The target is a YdhG-like domain-containing protein.

Target sequence: MTYETDTRVDDYINGLPQWKQDICRKVRELVHAADPEVEETVKFKVRPYFVLQGNVCALLAAKDHVNVFLYDGAIVPDPEGIITHGHDNKTARQIAIREGEPINEKALVAMFRQIIANNRNGGWRRIKAAG

Starting minibinder sequence: GPLTLAELDRLEEEMEQAAERRIDAIMAVRAKRKGAGTTPEDEDEFRFELEIKYFGKIREKIADEVERRRRQ

The predicted pose of the binder on its target:
Amino acid sequence: MTYETDTRVDDYINGLPQWKQDICRKVRELVHAADPEVEETVKFKVRPYFVLQGNVCALLAAKDHVNVFLYDGAIVPDPEGIITHGHDNKTARQIAIREGEPINEKALVAMFRQIIANNRNGGWRRIKAAG
Amino acid sequence: GPLTLAELDRLEEEMEQAAERRIDAIMAVRAKRKGAGTTPEDEDEFRFELEIKYFGKIREKIADEVERRRRQ
């Protein structure tokens, strides 16, 4: 699978310790595998973002983990329980991935696909309050 | 009348850009106070916490505007 990359995202990842690079590259691969139209950009000056008609996810390489920020994660099923943080947030969720931890790739791709499907339907911004 | 998808996208982008400016200002003040005592990772983690905070504020304001326009 080929996809267009943003050199600023390349630079972010390439500047990390190897284990963080490996995690970031795997997540990058998975979000692009979710849909060929996913694009890369940088927001808030430094944050790698993956977008398709709205935000899908963002990356933070913290001291002891890589954090995958799931933009509309709160409205996405998590039957495998891979979300680790953010349950007190109304909309966003976070997956903290530490060195040596396996990534549940199928569950993560499924989450990205659901967020993308929601974005294509106008996302949370278009969801009307029940009357 | 209700916001269109294009209007919602523009509104969200404008609010993200405004939040970025506010975060940059906070980071500039922080840099003066902290001096040479922090790593790039420390600074990125602090910035990320601000990004999460402003993300919540953006979502609240958009939800309010969606409701306000629905009532028109």

All structures here are modeled, and the effects on binding are estimates that no experiment has tested.

On the binder's second helix, Phe55 rests against the target's Phe69, Tyr71 and Ala92. Would you keep the F55L variant or drop it?

Keep it; predicted binding improves, and this design becomes the parent sequence. Leu55 still meets target Phe69 and Tyr71 but trades Ala92 for Phe44. A smaller, branched side chain may fit among these aromatic rings more easily than another ring does.

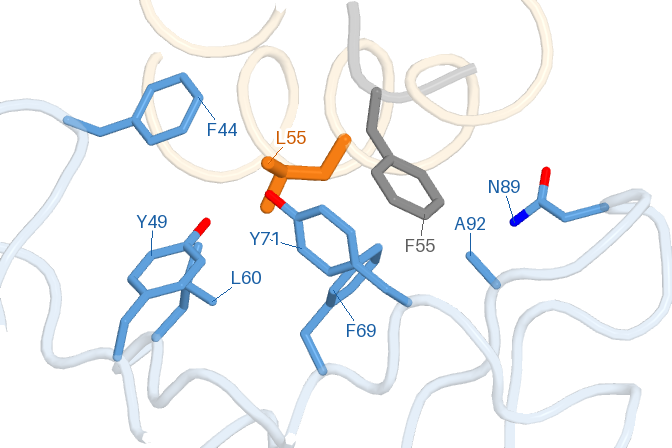
F55L near target Phe44, Phe69 and Tyr71, with the old side chain gray, the new one orange and target residues blue. The close-ups each come from a single predicted structure, whose polar contacts are dashed; the description keeps to bonds found in a majority of the models.

P2V changes a binder loop residue with no lasting target contact, while L55Y replaces the leucine just introduced among the target's aromatics. Are they a help, a hindrance, or neither?

A hindrance, by prediction, so the parent sequence stays. Tyr55 lies against target Tyr71 and hydrogen-bonds to its backbone, but gives up Phe44 and Phe69. Losing that hydrophobic packing is the likelier cause, although P2V is not tested separately.

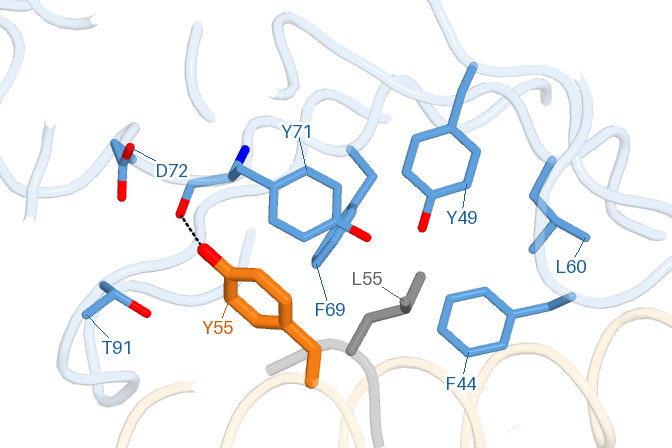
L55Y beside target Phe44, Phe69 and Tyr71.

Glu20, on the binder's first helix, touches target Phe44 and hydrogen-bonds to the backbone of Lys45. Glu41, on the second, only grazes target Lys63. How would E20D with E41R change the interaction?

It would be expected to weaken it greatly, and both mutations are discarded. The model cannot place this design reliably, so there are no new contacts to interpret. A shortened reach at position 20 or a positive charge near target Lys63 could contribute.

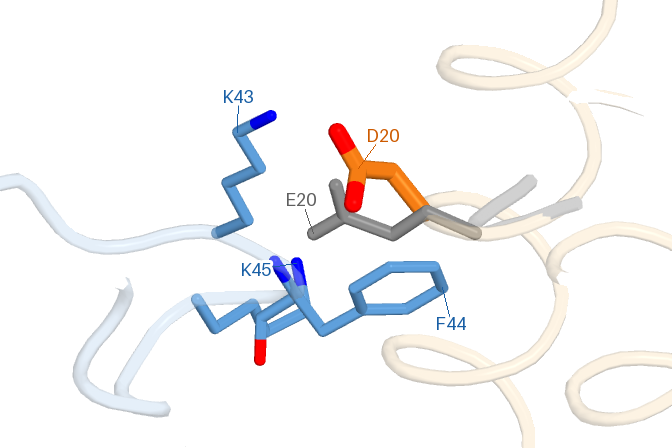
E20D, with the variant superimposed on the earlier design's pose, near target Lys43, Phe44 and Lys45.

On the binder's second helix, Arg59 forms a salt bridge with target Asp72 and lies along Tyr71, Thr91 and Trp124. Binder Ile62 touches the same tryptophan. Is the R59L and I62D design better, worse, or the same as the parent sequence?

Far worse in predicted binding, so it is set aside. Leu59 preserves the packing but not the salt bridge, while Asp62 stays against target Trp124 and pairs with Arg125. That new pairing apparently cannot offset abandoning Asp72, pressing a carboxylate against an aromatic surface, or both.

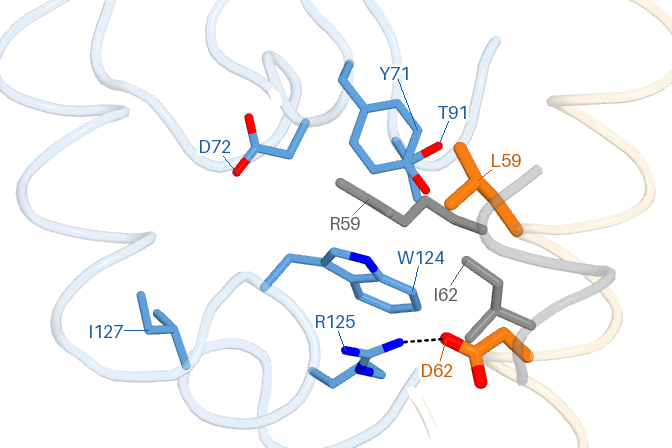
R59L and I62D with target Tyr71, Asp72, Trp124 and Arg125.

Binder Glu12, on the first helix, and Ile62, on the second, both lean on target Trp124. Would you keep or drop a design carrying E12H and I62V?

Keep it; modeled binding improves, and both mutations enter the parent sequence. Each position retains Trp124, and His12 also packs against target Tyr71 and hydrogen-bonds to it. Binder Val66 gains contact with target Arg125. Histidine's polar ring plausibly suits this aromatic patch better than a carboxylate, though the valine may share the credit.

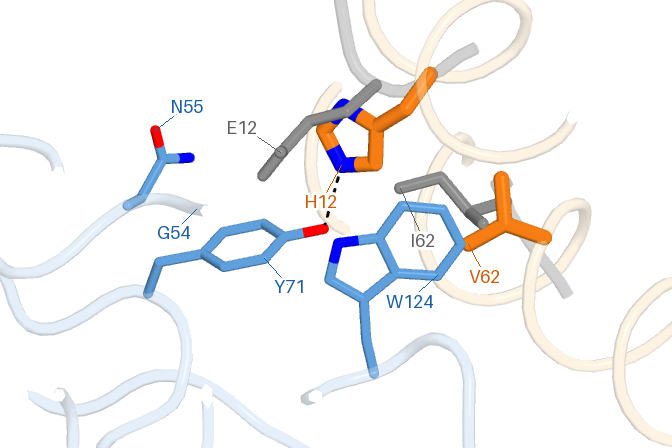
E12H and I62V near target Tyr71 and Trp124.

Asp9, on the binder's first helix, makes a salt bridge with target Arg125, whereas Gly56, on the second, has no consistent partner. What is your verdict on D9N with G56E: a help, a hindrance, or neither?

Neither, really; predicted binding is about the same, and the parent sequence is retained. Asn9 hydrogen-bonds to Arg125, and Glu56 merely brushes the target from Asn89 to Ala92. A neutral hydrogen bond may be enough at position 9, unless the mutations offset each other.

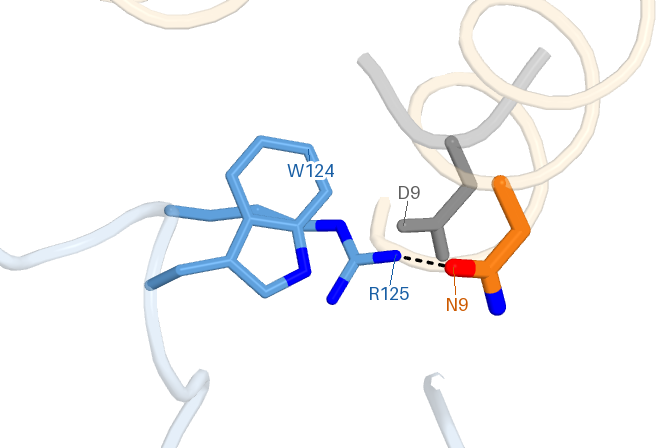
D9N beside target Trp124 and Arg125.

On the binder's first helix, Asp9 still pairs with target Arg125, and Glu20 sits against target Phe44 and Lys45. How would D9Q with E20W change the interaction?

It would weaken it sharply, according to the model, and neither mutation is kept. No trustworthy pose emerges, so contacts cannot explain the result. Since the previous design tolerates a neutral amide at position 9, suspicion falls more on placing a bulky, uncharged tryptophan beside Lys45.

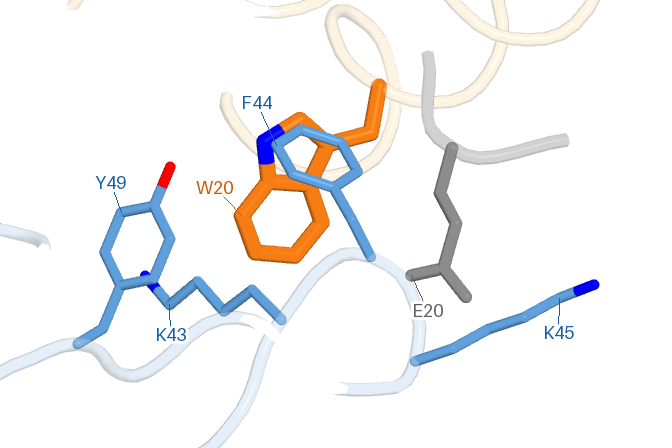
E20W near target Lys43, Phe44 and Lys45.

Leu8, on the binder's first helix, nestles against target Trp124 and Arg125, while Thr39, in a binder loop, skims target Lys63. Is the L8V and T39D design better, worse, or the same as the parent sequence?

Much worse, as computed, and it is dropped. Its placement on the target is too uncertain to show why. Valine is shorter than leucine and less favorable in a helix, which may matter, but the added loop charge cannot be excluded.

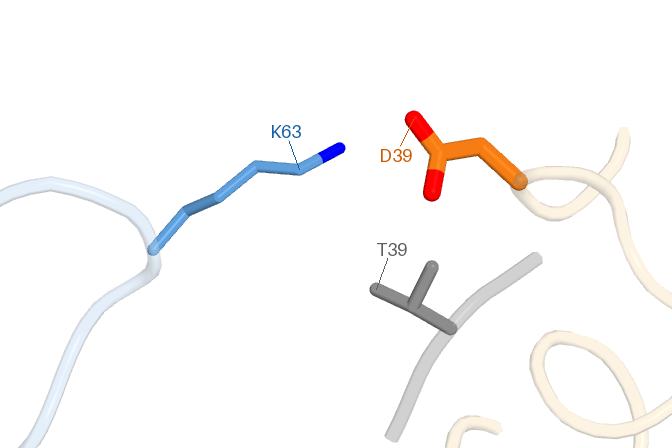
T39D near target Lys63, with the variant overlaid on the earlier design's pose.

Phe48, on the binder's second helix, packs against the target's Arg47, Leu60 and Phe69, and binder Leu8 still meets target Trp124 and Arg125. Would you keep or drop L8I with F48N?

Drop it; predicted binding suffers. Ile8 holds the same partners as leucine. Asn48 keeps target Leu60 and hydrogen-bonds to Arg47 and the Ala61 backbone, but loses Phe69. The hydrogen bond from binder His12 to target Tyr71 also disappears. Polar contacts seem a poor substitute for a ring covering this largely hydrophobic strand surface, though L8I may contribute.

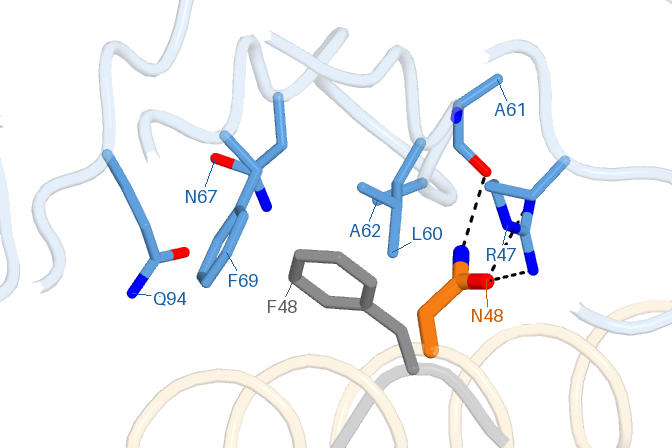
F48N among target Arg47, Leu60, Ala61 and Phe69.

On the second helix, the binder's own Arg47 hydrogen-bonds to the backbone of target Phe44, and its Ile52 touches target Phe69. Are R47I and I52Y together a help, a hindrance, or neither?

A large hindrance in the prediction, so neither carries forward. Ile47 cannot make that hydrogen bond and only just reaches the target's Arg47. Tyr52 keeps target Phe69 and adds Gln94. The lost backbone anchor, the extra bulk at position 52, or both could be responsible.

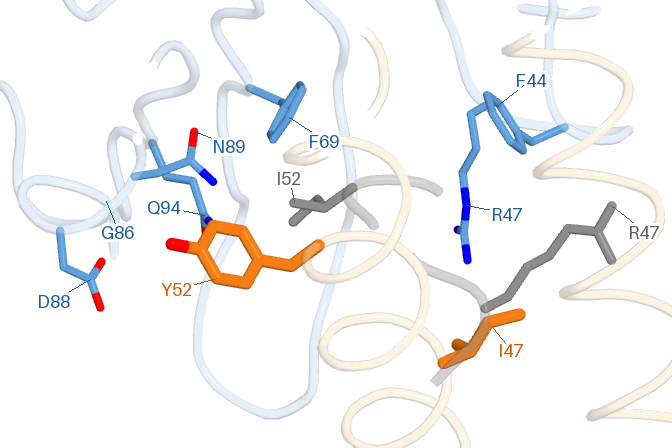
R47I and I52Y with target Phe44, Arg47, Phe69 and Gln94.

Binder Ile23, on the first helix, and Glu51, on the second, both contact target Phe44, and Glu51 also forms a salt bridge with target Arg47. How would I23G with E51L change the interaction?

It would weaken it in the model, so the parent sequence stands. Gly23 has no stable contact, Leu51 retains only Phe44, and the binder shifts on the target. The missing side chain and salt bridge probably both help to seat it, and glycine may also loosen the helix.

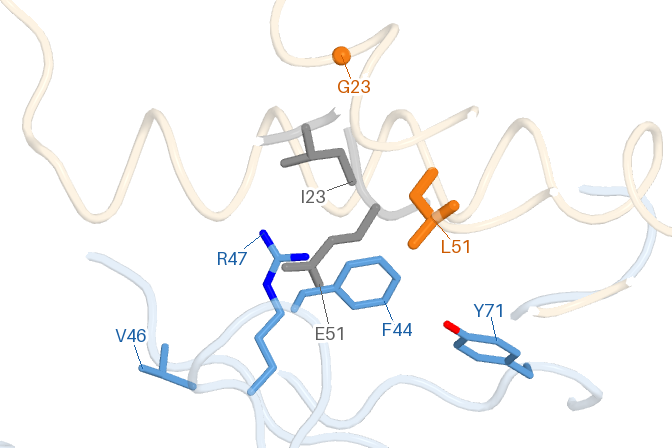
I23G and E51L near target Phe44, Val46 and Arg47.

Binder Glu51 and Arg59 pair with opposite charges on the target, Arg47 and Asp72 respectively. Is a design with E51L and R59L better, worse, or the same as the parent sequence?

Far worse by prediction, and it is not kept. The binder moves again, leaving Leu51 with just target Phe44 and Leu59 with just target Trp124. Leucine offers packing but no charge, which suggests that these salt bridges help hold the second helix in register.

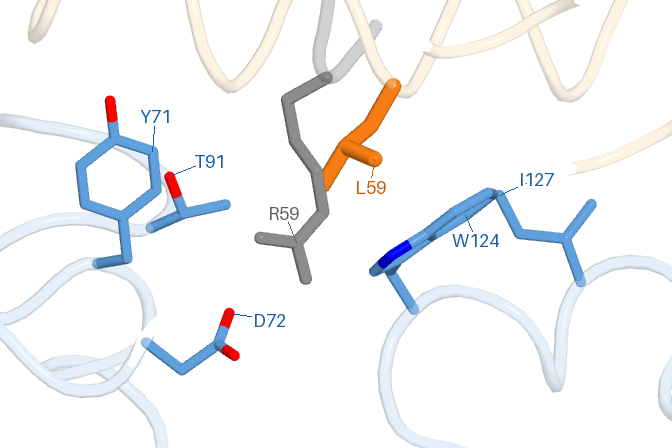
R59L beside target Tyr71, Asp72 and Trp124.

Binder Glu20 lies against target Phe44 and Lys45, and binder Val62 against target Trp124. Would you keep or drop a design that shortens both, through E20D and V62A?

Drop it; computed binding suffers. Yet Asp20 still touches Phe44 and forms a salt bridge with Lys45, and Ala62 still reaches Trp124, so the contacts offer no clear explanation. The shorter side chains may simply pack less snugly.

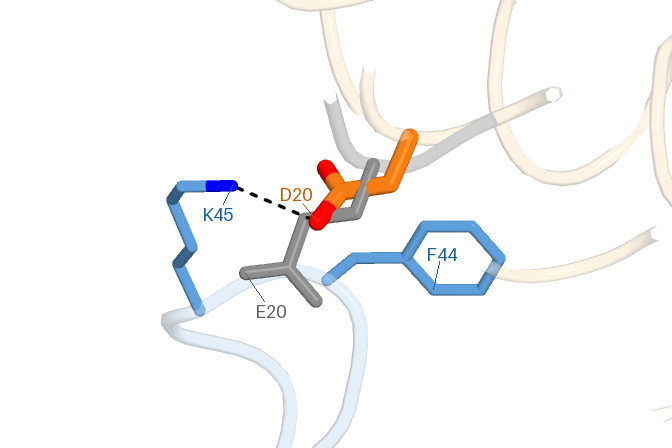
E20D next to target Phe44 and Lys45.

On the binder's second helix, Asp44 pairs with target Arg47 and touches Leu60, while binder Arg47 hydrogen-bonds to the target's Phe44 backbone. What is your verdict on D44R with R47M: a help, a hindrance, or neither?

A severe hindrance to predicted binding, leaving the parent sequence unchanged. Arg44 finds no steady partner, and Met47 rests on Phe44 without the hydrogen bond. The reversed charge is probably repelled by target Arg47. Both designs that replace binder Arg47 fare very poorly, however, so its loss may matter too.

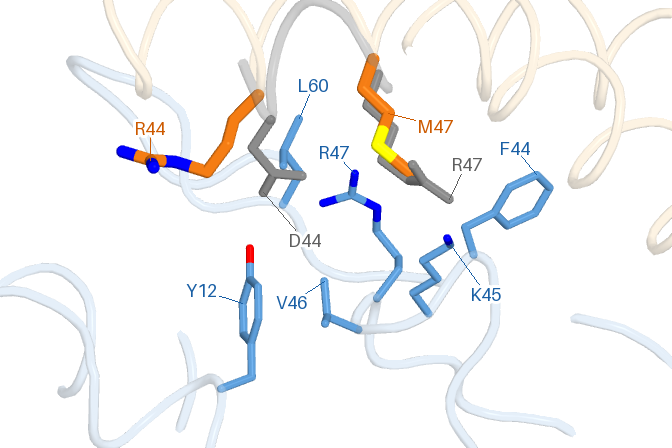
D44R and R47M with target Phe44, Arg47 and Leu60.

Binder Leu8, on the first helix, and Val66, near the end of the second, both contact target Trp124 and Arg125. How would L8M with V66D change the interaction?

It would be expected to strengthen it, and this design becomes the parent sequence. Met8 lies along target Arg125 and Arg126, and Asp66 forms a salt bridge with Arg126. Binder Val62 leaves Trp124, but Arg59 gains hydrogen bonds to target Tyr71 and the backbones of Trp124 and Ile127. An acid and a flexible hydrophobic chain plausibly suit this basic stretch, although their effects cannot be separated.

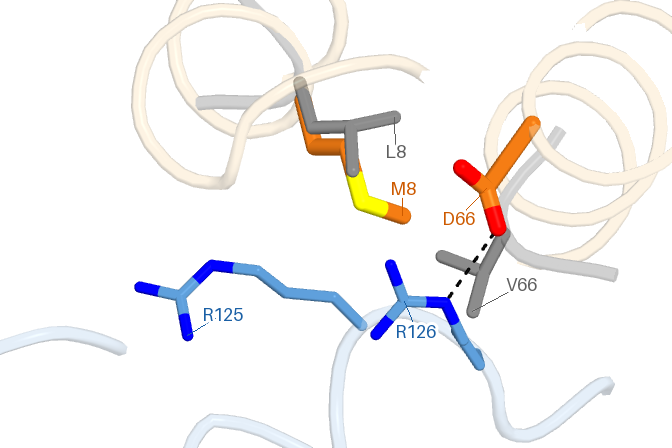
L8M and V66D near target Arg125 and Arg126, with the old binder superimposed on the new pose.

Besides making those hydrogen bonds, binder Arg59 pairs with target Asp72 and packs against Tyr71, Thr91, Ile127 and Ala129. Is the R59A variant better, worse, or the same as the parent sequence?

Worse in modeled binding, so arginine stays. Ala59 makes only glancing contact with Tyr71. Because this mutation comes alone, the loss can be assigned to position 59, where arginine's length and charged tip probably tie together separate parts of the target.

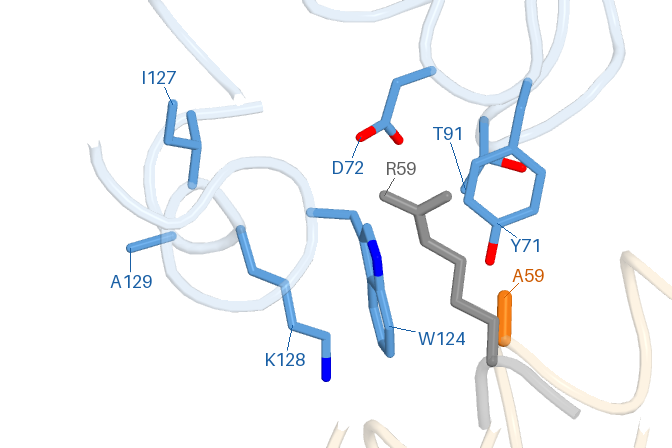
R59A among target Tyr71, Asp72, Thr91, Trp124 and Ile127.

The best design overall carries L8M, E12H, F55L, I62V and V66D. Its interface is modeled with confidence, and it is predicted to bind far better than the starting design.

Final sequence: GPLTLAEMDRLHEEMEQAAERRIDAIMAVRAKRKGAGTTPEDEDEFRFELEIKYLGKIREKVADEDERRRRQ

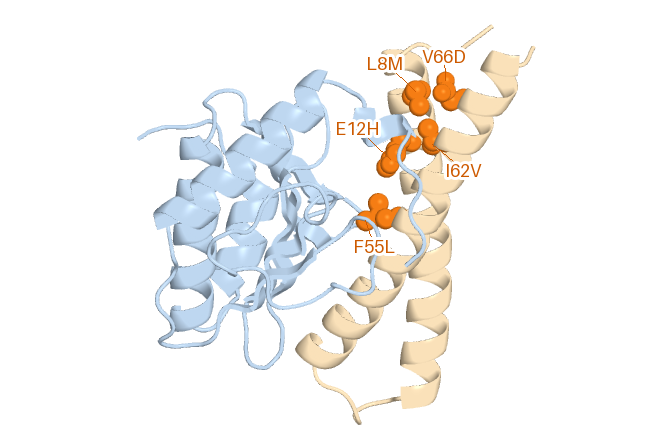
The final complex, with the target pale blue, the binder pale orange and side chains that differ from the start as orange spheres.

The predictions favor a binder with a hydrophobic center bordered by matched charges. Binder Ile23, Phe48, Ile52 and Leu55 cover the surface formed by target Phe44, Leu60, Phe69 and Tyr71, with leucine preferred over the aromatic residues tried at 55. Alongside them, a polar ring at binder position 12 appears to suit target Tyr71 and Trp124.

Around this center, the models favor arginine at binder position 59 for target Asp72 and at 47 for the target's Phe44 backbone. They favor acids at 44 and 51 facing target Arg47, and glutamate at 20 beside target Lys45. The target's basic stretch from Arg125 to Lys128 is met by binder Met8 and the acids Asp9, Asp64, Asp66 and Glu67.

The changes to avoid are removing or reversing the charges at binder positions 44, 47, 51 and 59, putting a small polar residue at 48, and trimming side chains that pack against the target. Most of these preferences are inferred from paired mutations, and only positions 55 and 59 are tested alone.